The target is the Gnk2-homologous domain of cysteine-rich repeat secretory protein 1 from Arabidopsis thaliana. The site is a face of beta strands and their adjoining loops.

Target sequence: DQGPFVTWTSYDTTLYQFYFINTVEYRMDRLIQEAYSSSSYFAEETYHVSYLGEVYDLNGLVQCTPDLNQYDCYRCLKSAYNETKDCCYGKRFALVYSSNCMLTYKATFL

Starting binder, a 91-residue helical miniprotein: MEKLKKRHLKIFSKLKKGKFNVKMLAAALDIFISPLIEFVEYELPGAKDILKELKELEKEVEKNKKDLKKLFAYGEEIIKIIDKIIEEEKK

Computed backbone of the complex, before any changes:
């Protein structure tokens, strides 16, 4: 019920990939927690990043389909995020989806 | 690019059938457009008209990100632009 996932990502990476990867991990984990515990199974955020001269907005969105229970929604979104580690490591944006959930993030440089 | 077209068609078909928030659809379309812009800029620098179409479409998605009917139409436009990119690659 967590896969198979379809993924889509950027050509480019950020300058400070470890900082970016850690930032995405923290922000997406918070979004996943918010989404599965909400009635809509949806959460979004725009998070401003300024690090060593690199300035961008990190836009995250996650959603589960309404037919999942809370536990399955959590599992789907966590699995989708883990998929980004395989497809999309250090890339500026990712889209990961299955039949049960969708997870996206995008860094928009200022 | 043929592979990217197939991926877009698969994802877009599921988005049209799914019960996702309209904001998710808008975000997905923006993410579909962004790597196409990157590809044209890097691989087809002479294709200025295609690049302009993509950038204008990206603006239209943002402008209409709450209008489901328009977002579906933009998804179809992406398919047409991908076909233009494929033809440009053959030159």
């Amino acid at each position: 019920d967590q896969g198979p996932f379809v993924t889509w990502t950027s050509y480019d990476t950020t300058l400070y990939q470890f900082y970016f990867i850690n930032t995405v991990e923290y922000r997406m984990d918070r979004l996943i927690q918010e989404a599965y515990s909400s009635s809509s199974y949806f959460a979004e955020e725009t998070y401003h990043v300024s690090y060593l001269g690199e300035v961008y907005d990190l836009n995250g969105l996650v959603q589960c389909t309404p037919d999942l229970n809370q536990y399955d929604c959590y599992r789907c979104l966590k699995s989708a995020y883990n998929e980004t580690k395989d497809c999309c490591y250090g890339k500026r944006f990712a889209l990961v989806y299955s039949s049960n959930c969708m997870l996206t993030y995008k860094a928009t440089f200022l | 690019m043929e592979k990217l077209k197939k991926r877009h068609l698969k994802i877009f078909s599921k988005l049209k059938k799914g019960k996702f928030n309209v904001k998710m659809l808008a975000a997905a379309l923006d993410i579909f457009i962004s790597p196409l812009i990157e590809f044209v800029e890097y691989e087809l620098p002479g294709a200025k008209d295609i690049l302009k179409e993509l950038k204008e479409l990206e603006k239209e998605v943002e402008k209409n990100k709450k209008d489901l009917k328009k977002l579906f139409a933009y998804g179809e436009e992406i398919i047409k632009i991908i076909d233009k990119i494929i033809e440009e690659e053959k030159k």

The binder's first two helices and their connecting loop cover target strand residues including Trp8, Leu61, Phe93, Leu95, Tyr97 and Met102, and reach the loop carrying Tyr11 and Asp12. All structures here are predicted, and every binding outcome is inferred from them, not measured. Each trial is compared with the parent, meaning the best design so far.

## Trial 1: position 32

Binder phenylalanine 32 goes to isoleucine in helix 2, where the ring rests on target Trp8 and Leu95. This mutation is expected to strengthen the complex slightly, and it joins the parent. Isoleucine keeps both partners, so a smaller hydrophobic group may simply fit more comfortably.

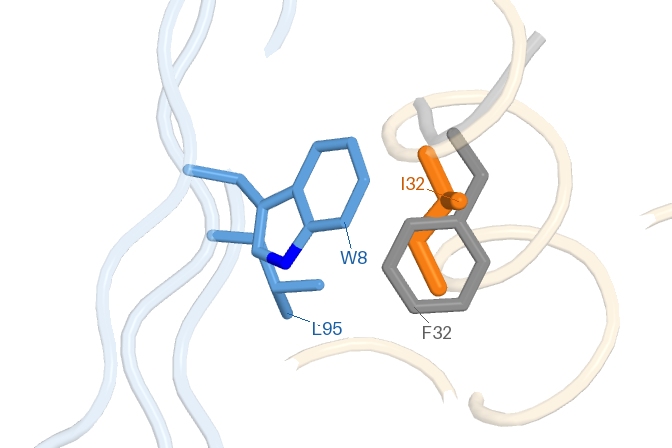
Phenylalanine 32 (gray) to isoleucine (orange), with target Trp8 and Leu95 in blue. In every panel, a dashed line is a polar contact in that particular model; the discussion ignores those that don't recur across predictions.

## Trial 2: positions 27 and 42

In helix 2, alanine 27 goes to asparagine and tyrosine 42 to arginine. The alanine touches target Leu61; the tyrosine lies against Tyr11 and hydrogen-bonds to Asp12. Our model estimates that the pair diminishes binding, so the parent stays. Asparagine bonds to target Gln63 and arginine forms a salt bridge with Asp12, but the binder shifts, perhaps at a cost to packing elsewhere.

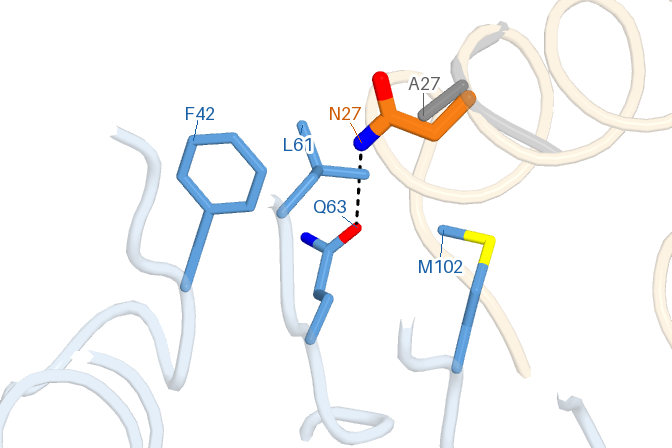
Alanine 27 to asparagine near target Leu61, Gln63 and Met102, with the old binder overlaid on the new pose.

## Trial 3: position 7

Arginine 7 goes to glutamate in helix 1. The arginine contacts target Val6 and Trp8 and hydrogen-bonds to the Thr7 backbone. With glutamate in place, predicted binding stays level, and the parent is retained. The new side chain only grazes target Val6 and Tyr97, suggesting that arginine's contacts are dispensable here.

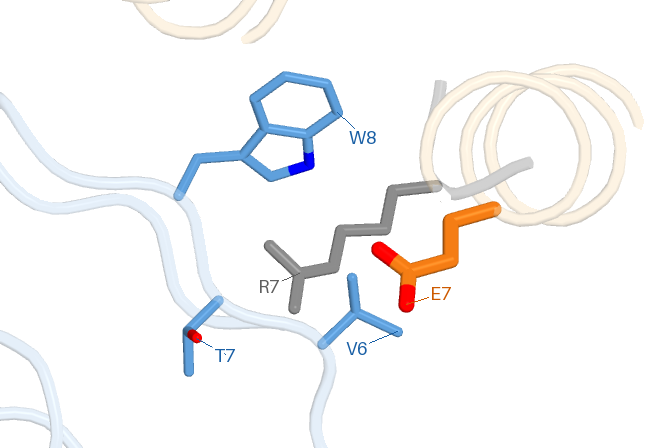
Arginine 7 to glutamate, with target Val6, Thr7 and Trp8.

## Trial 4: positions 14 and 35

Lysine 14 goes to aspartate in helix 1, and proline 35 to leucine in helix 2. The lysine brushes target Ser99, while the proline sits on Trp8 and Phe93. These mutations are expected to strengthen the complex greatly, and both carry forward. Aspartate hydrogen-bonds to target Tyr97, and leucine adds Tyr11 to proline's partners. Replacing proline may also steady the helix, though this trial cannot divide the credit.

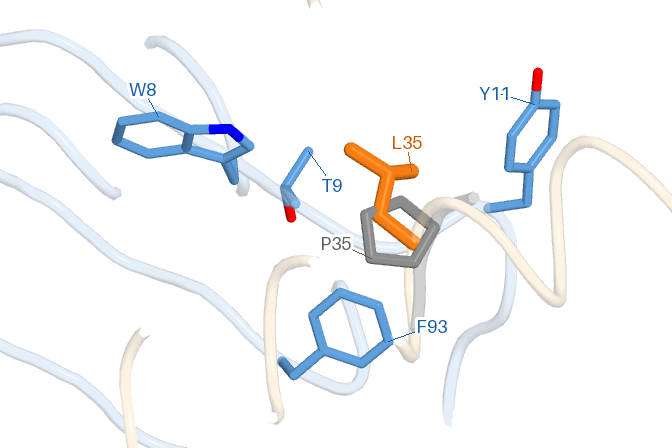
Proline 35 to leucine, with target Trp8, Tyr11 and Phe93.

## Trial 5: positions 7 and 10

Arginine 7 to glutamate returns, alongside lysine 10 to isoleucine in helix 1. The arginine meets target Val6, Thr7 and Trp8; the lysine has no consistent partner. Our model estimates a slight boost in binding, and both enter the parent. Glutamate now hydrogen-bonds to target Trp8, and isoleucine leans on Tyr97. Glutamate alone was neutral in an earlier parent, so the gain may come from isoleucine or from the combination.

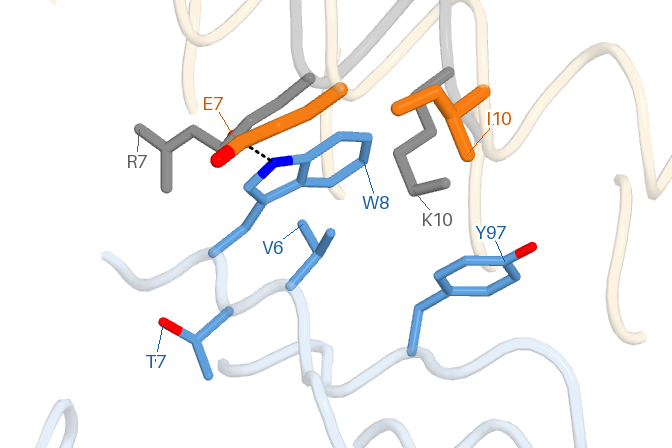
Arginine 7 to glutamate and lysine 10 to isoleucine, with target Val6, Trp8 and Tyr97.

## Trial 6: positions 14 and 24

Aspartate 14 goes to lysine, and methionine 24, in helix 2, to serine. The aspartate bonds to target Tyr97; the methionine nestles among Phe42, Leu61, Val62, Gln63 and Met102. With both mutations in place, predicted binding falls sharply, and neither is kept. Lysine only skims the target. Serine bonds to Gln63 and touches Met102, but probably leaves much of methionine's space empty.

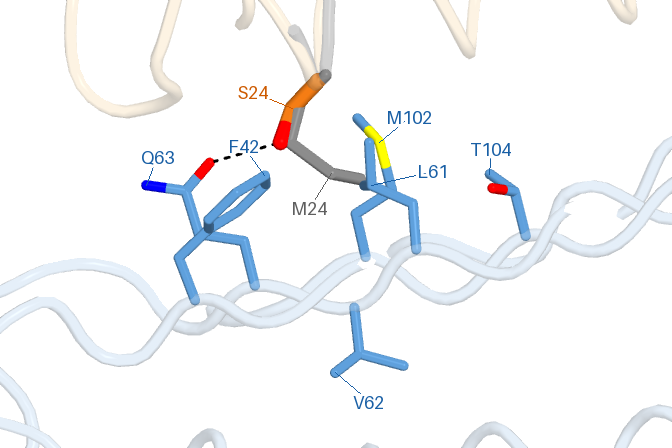
Methionine 24 to serine, with target Phe42, Leu61, Gln63 and Met102.

## Trial 7: positions 11 and 30

Isoleucine 11 goes to tyrosine in helix 1, and aspartate 30 to tryptophan in helix 2. The isoleucine touches target Val6, Trp8 and Tyr97, and the aspartate pairs with Lys106. The mutations are expected to weaken the complex greatly and are dropped. Tyrosine contacts target Tyr97 and Met102, while tryptophan lies against Lys106 without a salt bridge. Lost Trp8 packing, lost charge pairing or both could be responsible.

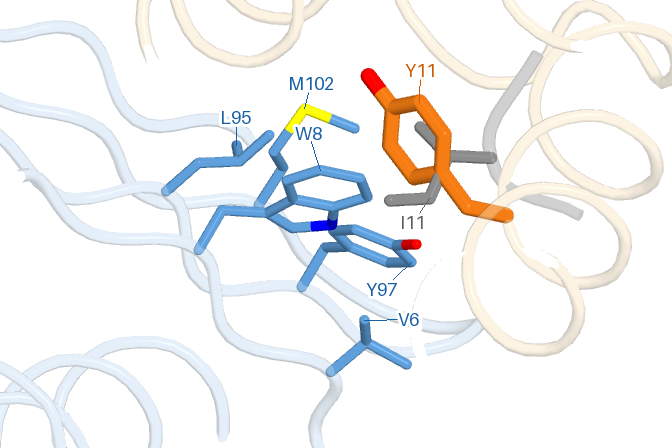
Isoleucine 11 to tyrosine, with target Val6, Trp8, Tyr97 and Met102.

## Trial 8: position 31

Isoleucine 31 goes to phenylalanine in helix 2, where it meets target Trp8, Phe93, Leu95 and Lys106. Our model estimates that this diminishes binding, so isoleucine stays. The ring trades Lys106 for Ala94, and its bulk may disturb the neighboring packing.

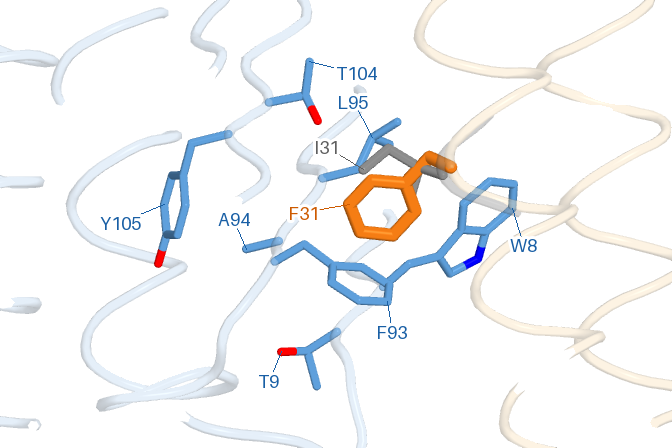
Isoleucine 31 to phenylalanine, with target Trp8, Phe93, Ala94 and Leu95.

## Trial 9: positions 35 and 38

Leucine 35 and glutamate 38, in helix 2, each go to asparagine. The leucine covers target Trp8 and Phe93; the glutamate touches Phe93, lies along Ser10 to Asp12 and pairs with Arg92. With the asparagines in place, predicted binding falls, and the parent stands. Both hydrogen-bond to the target backbone, at Thr9 and Tyr11 respectively, which apparently cannot make up for losing hydrophobic surface and the salt bridge.

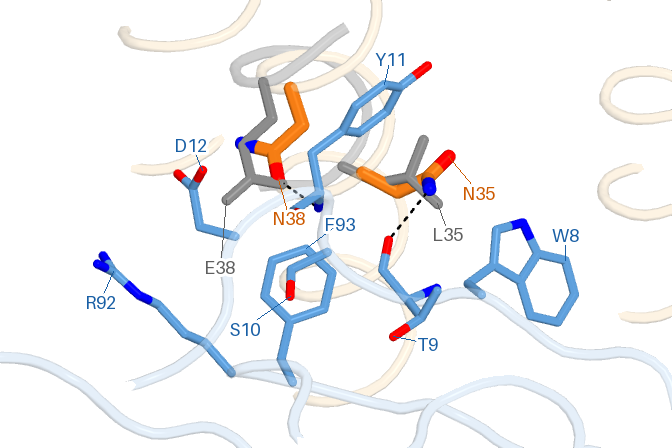
Leucine 35 and glutamate 38 to asparagine, with target Trp8, Tyr11, Arg92 and Phe93.

## Trial 10: position 20

Phenylalanine 20 goes to leucine in the binder's loop, where the ring touches target Gln63, Thr65, Tyr97, Cys101 and Met102. This is expected to leave the complex about as strong, and it is not adopted. Leucine retains only Gln63 and Thr65, so the ring's extra reach seems optional.

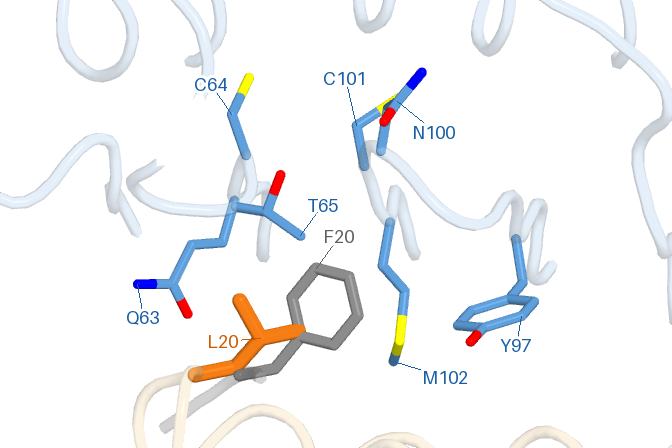
Phenylalanine 20 to leucine, with target Gln63, Thr65, Tyr97 and Met102.

## Trial 11: position 14

Aspartate 14 goes to lysine on its own, removing the side chain that bonds to target Tyr97. Our model estimates essentially no change in binding, and aspartate stays. Lysine rests on Tyr97 and bonds to the target's Ser99 backbone. This tolerance points to leucine 35 as the likely source of trial 4's gain, and to serine 24 for trial 6's loss.

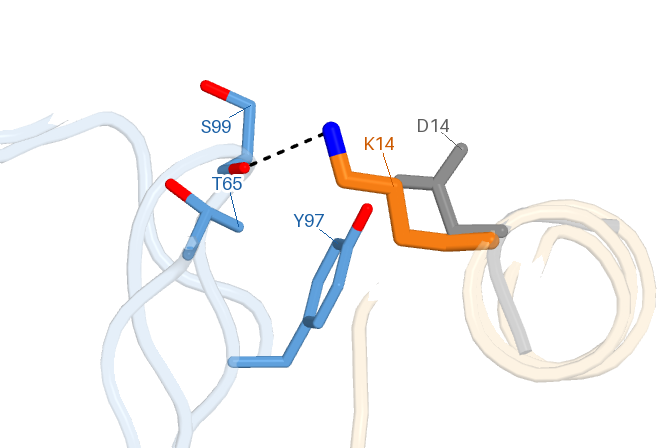
Aspartate 14 to lysine, with target Thr65, Tyr97 and Ser99.

## Trial 12: position 31

Isoleucine 31, against target Trp8, Phe93, Leu95 and Lys106, now goes to glutamate. With glutamate in place, predicted binding stays level, leaving the parent as it is. It still touches Phe93 and Leu95, but the contacts don't explain why a charge is tolerated. Given trial 8, bulk may matter more here than polarity.

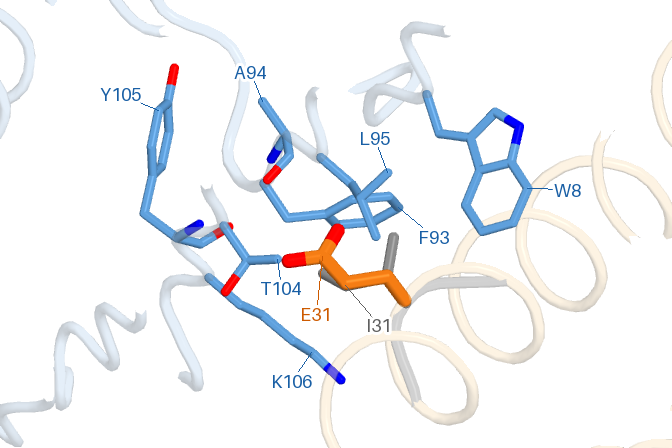
Isoleucine 31 to glutamate, with target Trp8, Phe93, Leu95 and Lys106.

## Trial 13: position 38

Glutamate 38 goes to isoleucine. The glutamate bonds to the target's Tyr11 backbone and pairs with Arg92, but sits near the like-charged Asp12. The mutation is expected to weaken the complex and is discarded. Isoleucine only presses against Tyr11 and Phe93, suggesting that glutamate's polar interactions outweigh any repulsion.

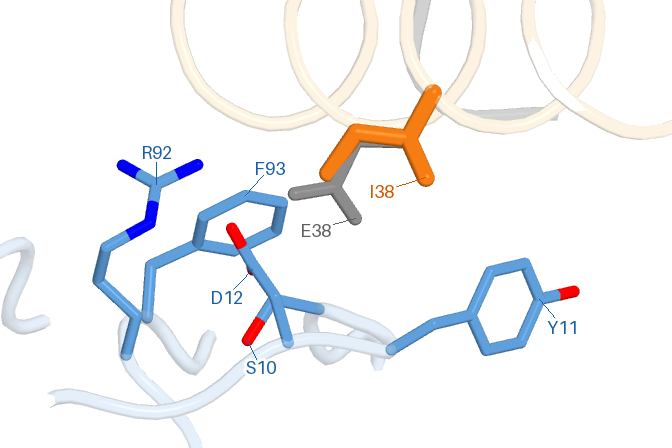
Glutamate 38 to isoleucine, with target Tyr11, Asp12, Arg92 and Phe93.

## Trial 14: position 39

Phenylalanine 39, which grazes target Tyr11 from helix 2, goes to methionine. Our model estimates that binding hardly changes, so the parent stays. Methionine makes firmer contact with Tyr11, but this peripheral packing seems to add little.

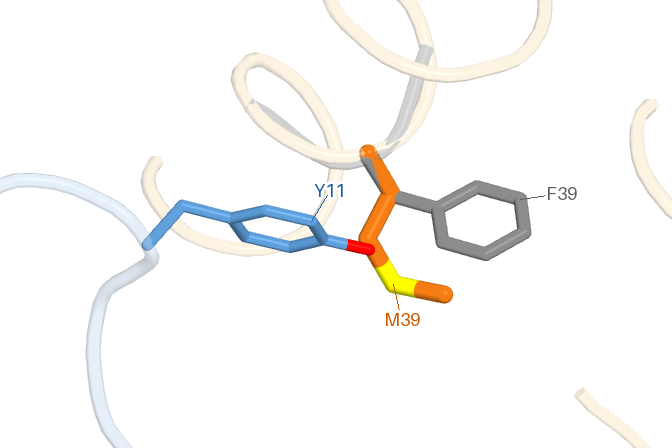
Phenylalanine 39 to methionine, with target Tyr11.

## Trial 15: positions 11 and 24

Isoleucine 11 goes to tyrosine and methionine 24 to serine. The former touches target Val6, Trp8 and Tyr97; the latter fills the patch around Phe42, Leu61 and Met102. With both in place, predicted binding falls, and neither carries forward. Tyrosine loses Val6, and serine keeps only Met102 and a bond to Gln63. Poorer packing at either position could account for it.

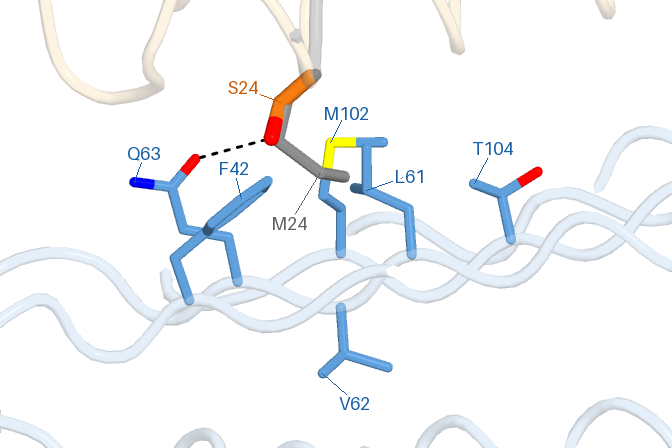
Methionine 24 to serine, with target Phe42, Leu61, Gln63 and Met102.

## Trial 16: positions 15 and 42

Leucine 15, in helix 1, goes to alanine, and tyrosine 42 to lysine. The leucine brushes target Met102; the tyrosine touches Tyr11 and bonds to Asp12. The pair is expected to leave the complex essentially unchanged and is not kept. Alanine has no lasting contact, while lysine keeps Tyr11 and forms a salt bridge with Asp12, plausibly an even exchange.

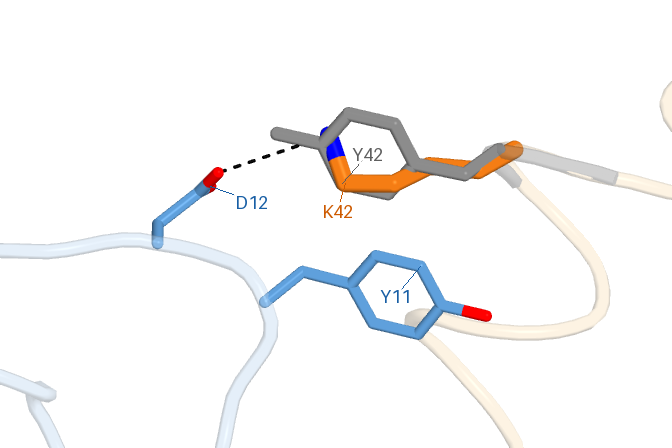
Tyrosine 42 to lysine, with target Tyr11 and Asp12.

## Trial 17: position 7

Glutamate 7, which touches target Val6 and hydrogen-bonds to Trp8, goes to valine. Our model estimates that this diminishes binding, so glutamate stays. Valine keeps both neighbors but loses the bond. Since arginine and glutamate performed alike earlier, the preference may be for a long, polar, helix-friendly side chain.

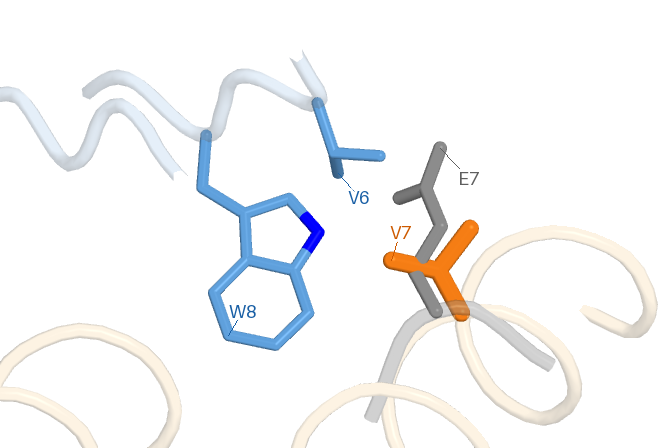
Glutamate 7 to valine, with target Val6 and Trp8.

## Trial 18: positions 8 and 34

Histidine 8 goes to tyrosine in helix 1, and serine 34 to valine in helix 2. The histidine meets target Trp8; the serine touches Phe93 and bonds to Lys106. With both mutations in place, predicted binding stays level, and the parent remains. Each keeps its partners, with valine's packing perhaps offsetting the lost hydrogen bond.

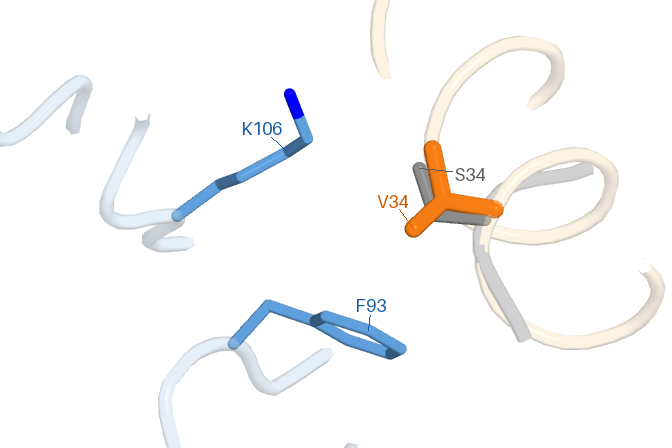
Serine 34 to valine, with target Phe93 and Lys106.

## Trial 19: positions 11 and 35

Isoleucine 11 goes to histidine and leucine 35 to methionine. Both original residues touch target Trp8, with isoleucine also on Val6 and Tyr97 and leucine on Phe93. The mutations are expected to weaken the complex greatly and are rejected. Methionine keeps leucine's partners, but histidine and binder Glu7 both lose Trp8. That suggests helix 1 sits less well, although neither mutation is isolated.

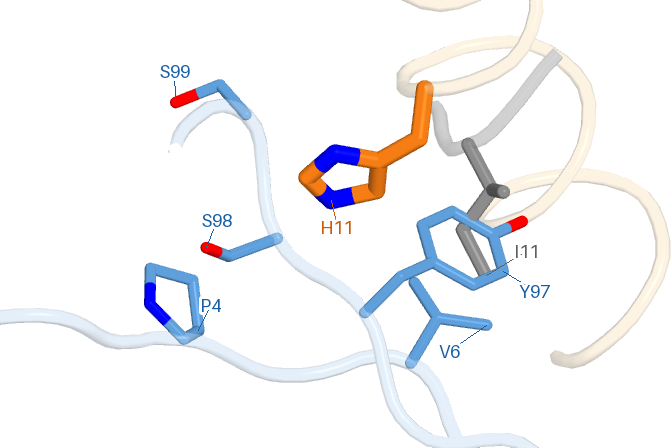
Isoleucine 11 to histidine near target Val6 and Tyr97, with the old binder overlaid on the new pose.

## The best design

The best design comes from trial 5 and carries Glu7, Ile10, Asp14, Ile32 and Leu35. It is predicted to bind far better than the start, with a confidently modelled interface.

Final sequence: MEKLKKEHLIIFSDLKKGKFNVKMLAAALDIIISLLIEFVEYELPGAKDILKELKELEKEVEKNKKDLKKLFAYGEEIIKIIDKIIEEEKK

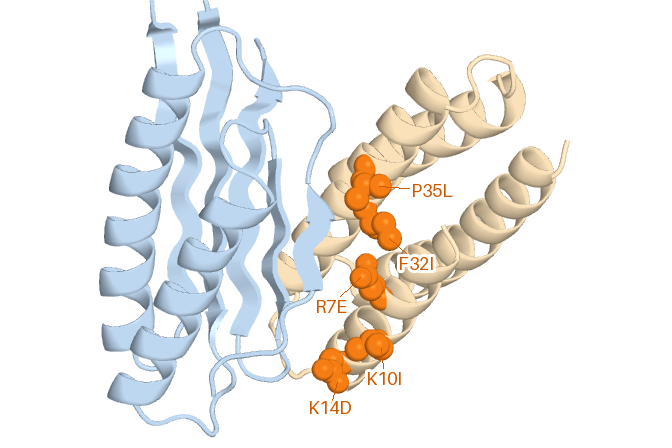
The final complex, with the target pale blue, the binder pale orange and side chains that differ from the start as orange spheres.

The predictions favor a binder that lays aliphatic side chains across the target's strands. Leu35 over target Trp8 and Phe93, and Met24 in the patch around target Leu61, have the strongest support. Binder Ile11, between target Trp8 and Tyr97, also looks important, though it is only ever changed alongside another position. Isoleucine has a slight edge over phenylalanine at binder position 32.

Among polar contacts, they favor binder Glu38 reaching target Arg92 and the Tyr11 backbone, and a long polar residue at position 7. Binder positions 8, 14, 15, 20, 34, 39 and 42 appear to allow some variation. They argue against proline at 35, serine at 24, rings at 11 or 31, valine at 7 and loss of the acid at 38.